# Designing a minibinder against RecX

The target was regulatory protein RecX from Flavobacteriales.

Target sequence: MRDSRCSFVAVGSDLDVSSKIRNWCARAERSPEQVRKKLHDWGAGDQSDRWIAALQEEDYVNPKRFAKAFVHDHLEFRNWGPAKIMSALTQVHRISGDQVRQALAEQGKEAVDAAALRAAQSWRRLRPDAPRHKAIAALSRKGFSMDCALRAAEATEAD

Starting binder: MREEAFEEFLEQLEEVGKVNQFLGPIIADDDREARSDFLEYLQELKDQMRIAYEAAVPVADPEERAELERIFREYNAQLDEAIAEVREALAEQ

Here is the predicted structure of the unmutated complex.
Amino acid sequence: MRDSRCSFVAVGSDLDVSSKIRNWCARAERSPEQVRKKLHDWGAGDQSDRWIAALQEEDYVNPKRFAKAFVHDHLEFRNWGPAKIMSALTQVHRISGDQVRQALAEQGKEAVDAAALRAAQSWRRLRPDAPRHKAIAALSRKGFSMDCALRAAEATEAD
Amino acid sequence: MREEAFEEFLEQLEEVGKVNQFLGPIIADDDREARSDFLEYLQELKDQMRIAYEAAVPVADPEERAELERIFREYNAQLDEAIAEVREALAEQ
């Protein structure tokens, strides 16, 4: 017995997971882990390894490109420091540390310092007179090195 | 590759070496948020140092491995002590 109409489920009005997953990957860079989660949500999780392999072969999924996009987005728009970005990419998205270091290096020290400055400015907006060590602790929690956090904290101190 | 892994580990050691200059003000200031922020930083730093150490070991020769392990143990103990101090301060609040 093989009646397995268990789930054309979830793929909305589209019966072709192939077309839907490729369209989804075409809209933004996706990690293999994001593809796995999306396929699971569509009820196609048991074929995740097969789809991930095909998408990588066809260059719809590329961990190096994903890491570059992730680094840019989180530095520029979320003001995350390098250590927090490294942790998220390696632990959640299973990107190699070497690829993350390369993506961070491509951004450069100036981009990291700018992100730290924006984070320090945002933090200090509600805390104009807070002492330096509190700003440094907050920036360090966002993944900035102590030296970087110190420079940003000093740059945003009131005078 | 080998130089890259050693350089990454050395960068983590340099960051750990700076912990003590910021630890005192965090402990002395009775501010739970600042202490909690610093604790989270220390925990992440410990993880990142371990990851860098583990990446350096396979590309090291036997003499280098012994030295890497000695240094890692020393700095990891320093981080554990700092973490314990901040946790103790938080527990007293």
């Amino acid at each position: 017995m093989r009646d397995s109409r268990c789930s054309f489920v979830a793929v909305g009005s589209d019966l072709d997971v192939s077309s839907k997953i490729r369209n989804w990957c075409a809209r933004a860079e996706r990690s293999p882990e994001q593809v796995r989660k999306k396929l699971h949500d569509w009820g196609a999780g048991d074929q995740s390894d097969r789809w991930i392999a095909a998408l990588q072969e066809e260059d719809y999924v590329n961990p190096k490109r994903f890491a570059k996009a992730f680094v840019h987005d989180h530095l520029e728009f979320r003001n995350w420091g390098p250590a927090k970005i490294m942790s998220a990419l390696t632990q959640v998205h299973r990107i190699s540390g070497d690829q993350v270091r390369q993506a961070l290096a491509e951004q450069g020290k100036e981009a990291v310092d700018a992100a730290a400055l924006r984070a320090a400015q945002s933090w200090r907006r509600l805390r104009p007179d807070a002492p330096r060590h509190k700003a440094i602790a907050a920036l360090s929690r966002k993944g900035f090195s102590m030296d970087c956090a110190l420079r940003a904290a000093e740059a945003t101190e009131a005078d | 590759m080998r130089e890259e892994a050693f350089e990454e580990f050395l960068e983590q050691l340099e960051e750990v070496g700076k912990v003590n200059q910021f630890l005192g003000p965090i402990i002395a200031d009775d501010d739970r948020e600042a202490r909690s922020d610093f604790l989270e930083y220390l925990q992440e730093l410990k993880d990142q140092m371990r990851i860098a150490y583990e990446a350096a070991v396979p590309v090291a020769d036997p003499e280098e491995r012994a030295e890497l392990e000695r240094i890692f143990r020393e700095y990891n103990a320093q981080l554990d002590e700092a973490i314990a101090e901040v946790r103790e301060a938080l527990a007293e609040q």

Every structure and binding outcome here came from computation, not measurement.

## Trial 1: Phenylalanine at 18, isoleucine at 22

We began with phenylalanine in place of Lys18 and isoleucine in place of Phe22, both in the binder's first helix. Predicted affinity fell sharply. Lys18 had formed a salt bridge with the target's Asp147, while Phe22 had rested against its Ile136 and Met146. The variant had no reliable placement, and neither mutation could be blamed alone.

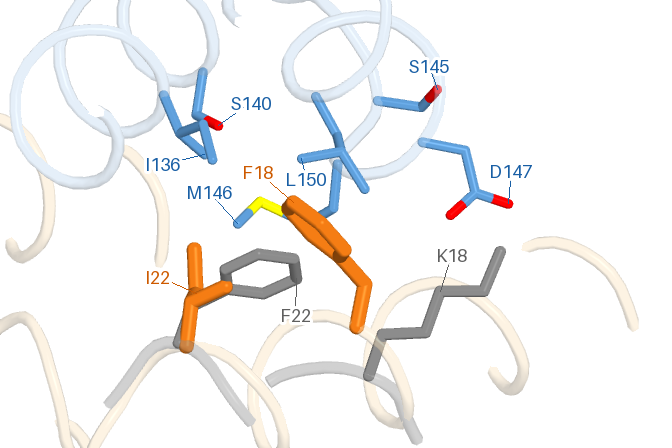
Phe18 and Ile22, overlaid on the earlier pose near Ile136, Met146 and Asp147, with old side chains gray, new ones orange and target residues blue. These views use one predicted model apiece and draw its polar contacts as dashes; some don't hold up in repeat predictions, and the text doesn't count them.

## Trial 2: Threonine at 5, isoleucine at 38

With threonine in place of Ala5 and isoleucine in place of Phe38, computed binding went up greatly. Position 5 made no lasting contact either way. In the second helix, Ile38 grazed the target's Ala137 and Met146, as phenylalanine had, and now Ser140 too. Elsewhere, binder Lys18 and Val19 reached target Met146, and binder Ile26 reached His133. Perhaps the smaller side chain let the helices settle closer. Both mutations entered the working design.

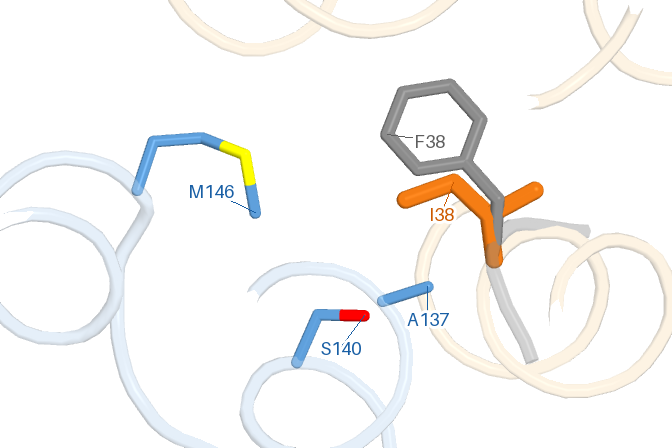
Isoleucine in place of Phe38, beside target Ala137, Ser140 and Met146.

## Trial 3: Phenylalanine at 15, histidine at 18

Next came phenylalanine in place of Glu15 and histidine in place of Lys18, giving a far poorer predicted binder. Glu15, in the first helix, had lain against target Ser145 and Met146 and hydrogen-bonded to the Met146 backbone. Phenylalanine's ring cannot make that bond, which may be one reason no dependable complex emerged.

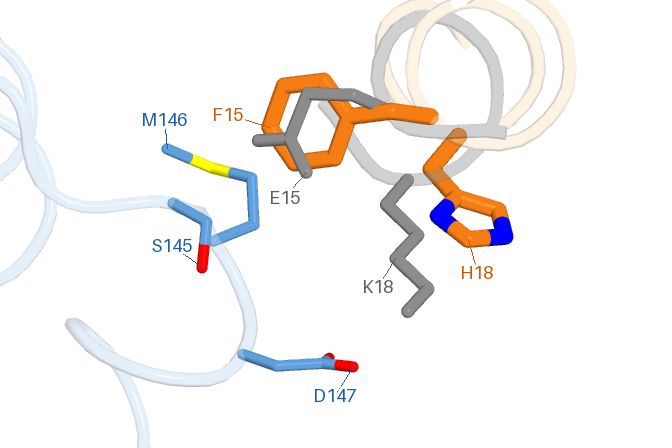
Phe15 and His18, overlaid on the earlier pose near target Ser145, Met146 and Asp147.

## Trial 4: Alanine at 8, aspartate at 15

Alanine in place of Glu8, with aspartate in place of Glu15, decreased predicted affinity steeply. The binder's position became uncertain. Alanine could not keep Glu8's salt bridge to target Arg101, and aspartate, though still acidic, may have been too short to reach the Met146 backbone.

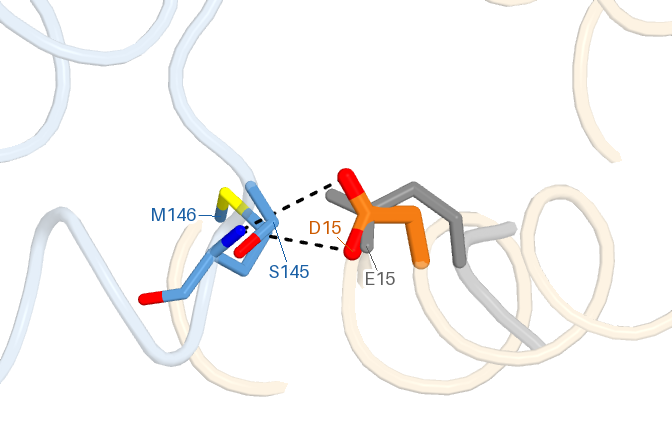
Aspartate in place of Glu15, with target Ser145 and Met146.

## Trial 5: Lysine at 43, isoleucine at 44

In the second helix, lysine in place of Gln43 and isoleucine in place of Glu44 made a much better predicted binder. Position 43 had no consistent partner before or after. Position 44 traded a hydrogen bond to target Ser87 for nonpolar contact with Ala83. Binder Asp47 and Ile51 now met the target's Gln91 and Thr90, respectively, although binder Glu40 lost its salt bridge to Arg141. This patch plausibly preferred a hydrocarbon to a charge, but the mutations were never separated. Both were kept.

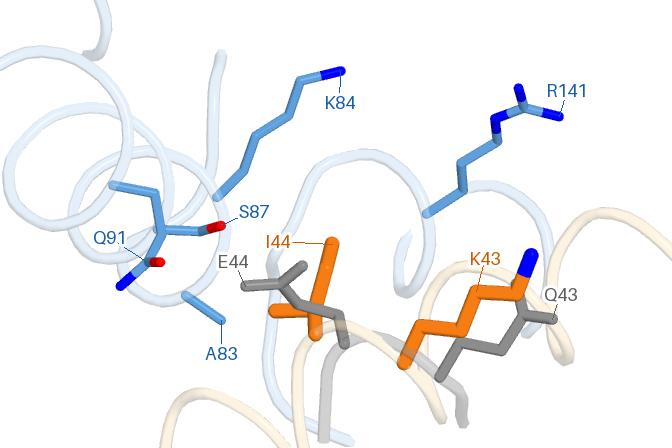
Ile44 and Lys43, with target Ala83, Lys84, Ser87, Gln91 and Arg141.

## Trial 6: Tyrosine at 22

Tyrosine in place of Phe22 left predicted affinity about the same. The ring still sat against target Ile136 and Met146, and its hydroxyl found no new partner. Phenylalanine stayed.

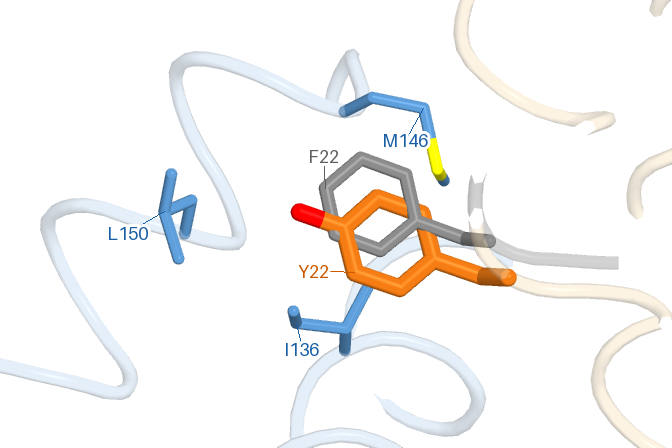
Tyrosine in place of Phe22, near target Ile136, Met146 and Leu150.

## Trial 7: Glutamine at 31

When we put glutamine in place of Asp31, in the loop between the binder's first two helices, computed binding went down substantially. Glutamine still touched target Lys134, but a hydrogen bond replaced the salt bridge. A neutral amide was apparently a weak substitute for a short acid beside this lysine.

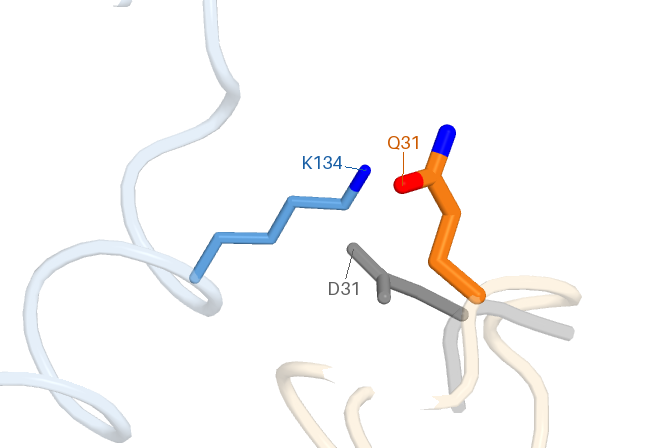
Glutamine in place of Asp31, beside target Lys134.

## Trial 8: Glutamate at 31, phenylalanine at 41

With glutamate in place of Asp31 and phenylalanine in place of Tyr41, predicted affinity was far lower. No trustworthy arrangement was found. Glutamate kept the charge that had paired with target Lys134, but on a longer arm. Phenylalanine removed the hydroxyl from a second-helix ring that had lain against target Ser140 and Met146. Either could have mattered.

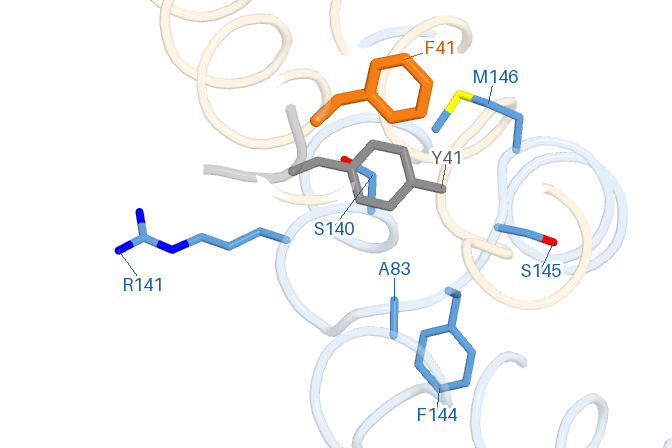
Phenylalanine in place of Tyr41, overlaid on the earlier pose near target Ser140, Phe144 and Met146.

## Trial 9: Glutamate at 37, phenylalanine at 41

Glutamate in place of Asp37, again with phenylalanine in place of Tyr41, brought a large fall in predicted affinity. Glu37, in the second helix, still touched target Ala137, Ala138 and Arg141, but the salt bridge to Arg141 was gone, perhaps because the longer acid fitted badly. Phe41 kept tyrosine's contacts, though as the mutation shared with the previous trial it remained a suspect.

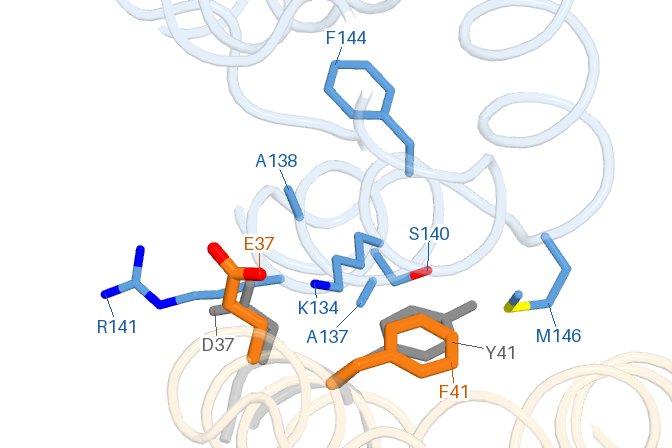
Glu37 and Phe41, among target Ala137, Ala138, Ser140, Arg141 and Met146.

## Trial 10: Tyrosine at 22, threonine at 33

Pairing tyrosine in place of Phe22 with threonine in place of Glu33 hardly moved computed binding. The ring held its contacts. Threonine, early in the second helix, gave up the salt bridge to target Arg127, and binder Ile51 slipped off Thr90. Since tyrosine alone had been neutral, that bridge seemed dispensable. The working design stood.

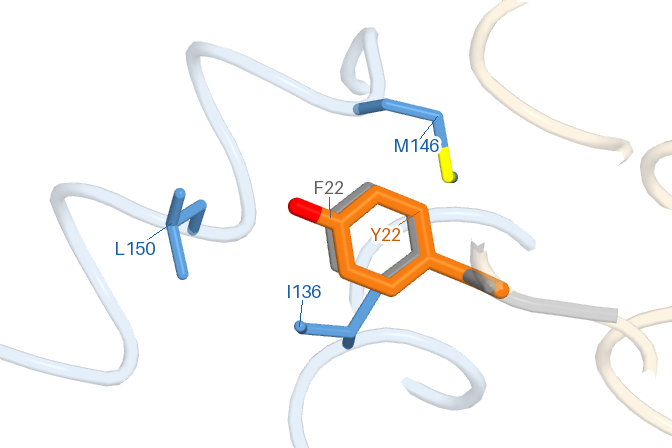
Tyrosine in place of Phe22, with target Ile136, Met146 and Leu150.

## Trial 11: Alanine at 18, methionine at 22

Predicted affinity held roughly level with alanine in place of Lys18 and methionine in place of Phe22. Alanine still touched target Met146 but lost Asp147. Flexible methionine covered target Ile136 and Met146 and also reached His133, while binder Asp47 left Gln91. Either the Lys18 salt bridge mattered little or methionine compensated for it. Neither mutation was kept.

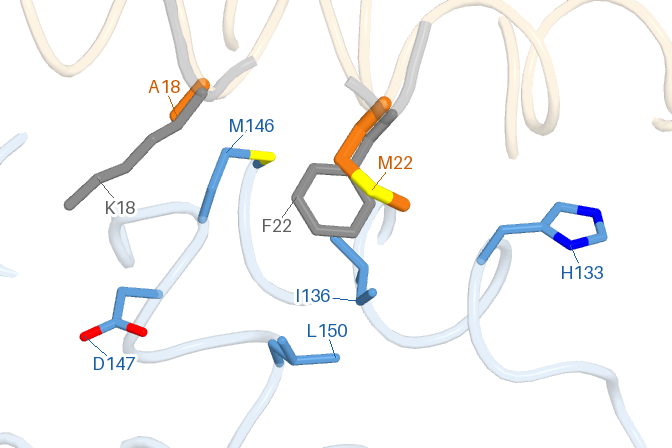
Ala18 and Met22, near target His133, Ile136, Met146 and Asp147.

## Trial 12: Valine at 51

Valine in place of Ile51 made no real difference to predicted affinity. The smaller branched side chain still met target Thr90 from the second helix, so the extra carbon apparently added little. Isoleucine remained.

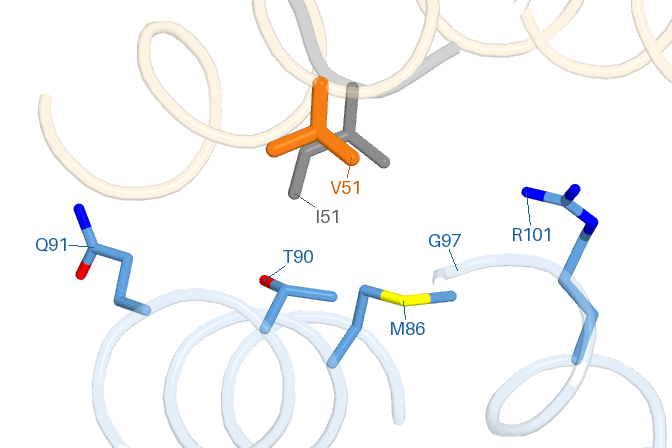
Valine in place of Ile51, near target Met86, Thr90 and Gln91.

## Trial 13: Threonine at 15, tryptophan at 48

Threonine in place of Glu15 and tryptophan in place of Gln48 lowered predicted affinity markedly. Tryptophan, in the second helix, kept glutamine's contacts with target Ala83 and Met86 and added Pro82. Threonine, however, lost its hold on target Ser145 and Met146, and binder Lys18 and Val19 also left Met146. Despite new contacts elsewhere, the first helix seemed to have lost an anchor, though tryptophan's bulk might have contributed.

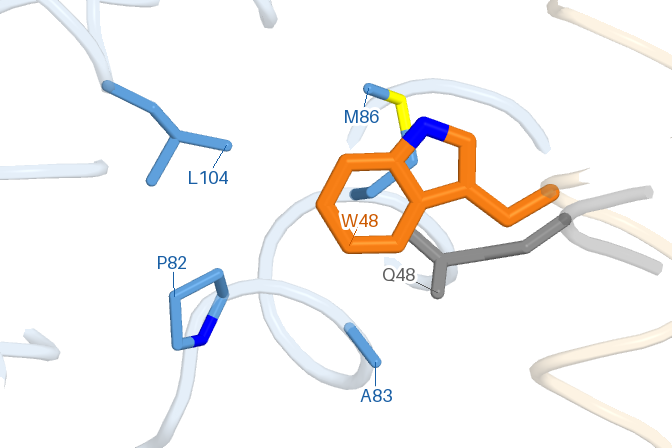
Tryptophan in place of Gln48, beside target Pro82, Ala83 and Met86.

## Trial 14: Isoleucine at 15, phenylalanine at 55

With isoleucine in place of Glu15 and phenylalanine in place of Ala55, computed binding went far down. No credible complex formed. Ala55, in the second helix, had made no regular target contact, so suspicion fell on isoleucine, whose side chain cannot hydrogen-bond to the target's Met146 backbone.

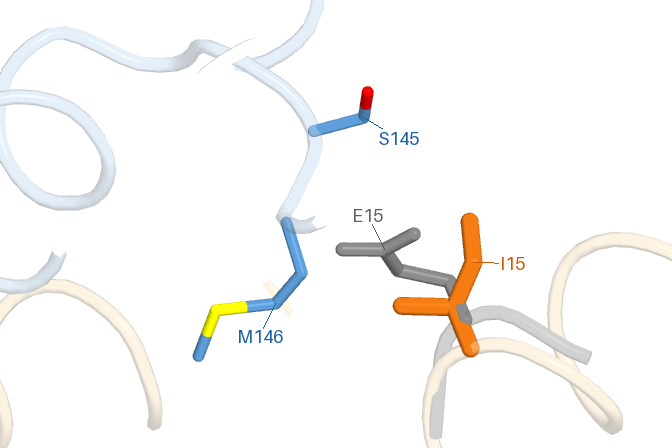
Isoleucine in place of Glu15, with target Ser145 and Met146.

## Trial 15: Asparagine at 48

Asparagine in place of Gln48 increased predicted affinity. It stayed against target Met86 and formed a hydrogen bond to the Ala83 backbone, although binder Asp47 lost touch with Gln91. The shorter amide probably sat at a better distance for that bond. This became the working design.

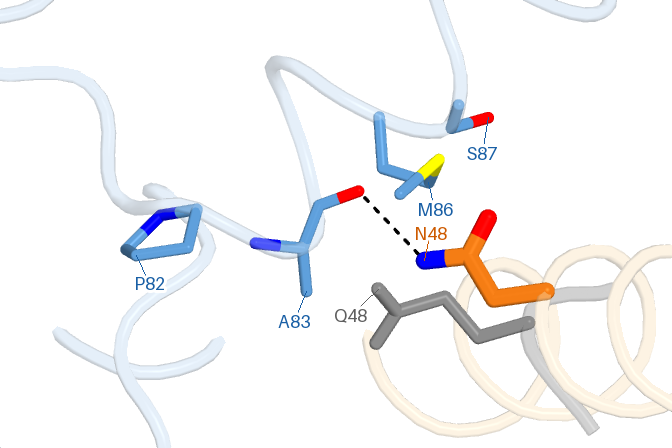
Asparagine in place of Gln48, near target Ala83, Met86 and Ser87.

## The resulting design

The best design overall carried Thr5, Ile38, Lys43, Ile44 and Asn48. Its predicted affinity was far higher than at the start, and its interface was modelled with confidence.

Final binder: MREETFEEFLEQLEEVGKVNQFLGPIIADDDREARSDILEYLKILKDNMRIAYEAAVPVADPEERAELERIFREYNAQLDEAIAEVREALAEQ

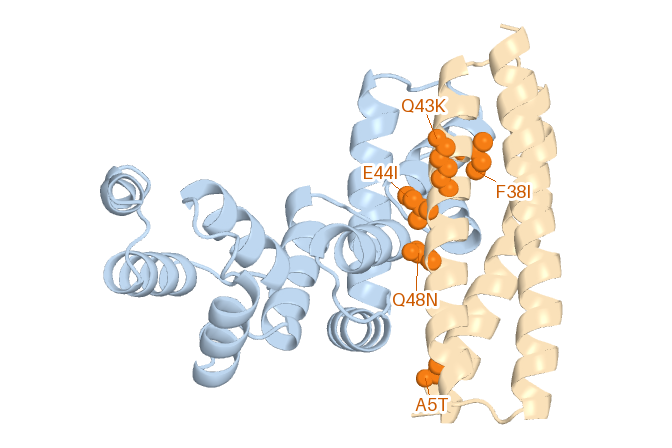
The final complex, with the target pale blue, the binder pale orange and the changed side chains as orange spheres.

## What RecX wants from a binder

The predictions favored nonpolar cover for the target's Ile136 and Met146, where phenylalanine, tyrosine or methionine served at binder position 22. They also favored glutamate at 15, bonded to the Met146 backbone: every replacement fared much worse, though always alongside another mutation.

Toward the target's Lys134 and Arg141, they favored short acids at binder positions 31 and 37, with tyrosine nearby at 41. Only Asp31 was tested alone. The salt bridges from binder Lys18 and Glu33 looked more negotiable.

Along the target helix from Ala83 to Thr90, they favored isoleucine at binder position 44, a short amide at 48, and isoleucine or valine at 51. Isoleucine at 38 was also favored over phenylalanine, although it and Ile44 each arrived with a second mutation.

The changes to avoid, on these predictions, were replacing the binder's Glu15, neutralizing Asp31, and lengthening either aspartate while removing Tyr41's hydroxyl.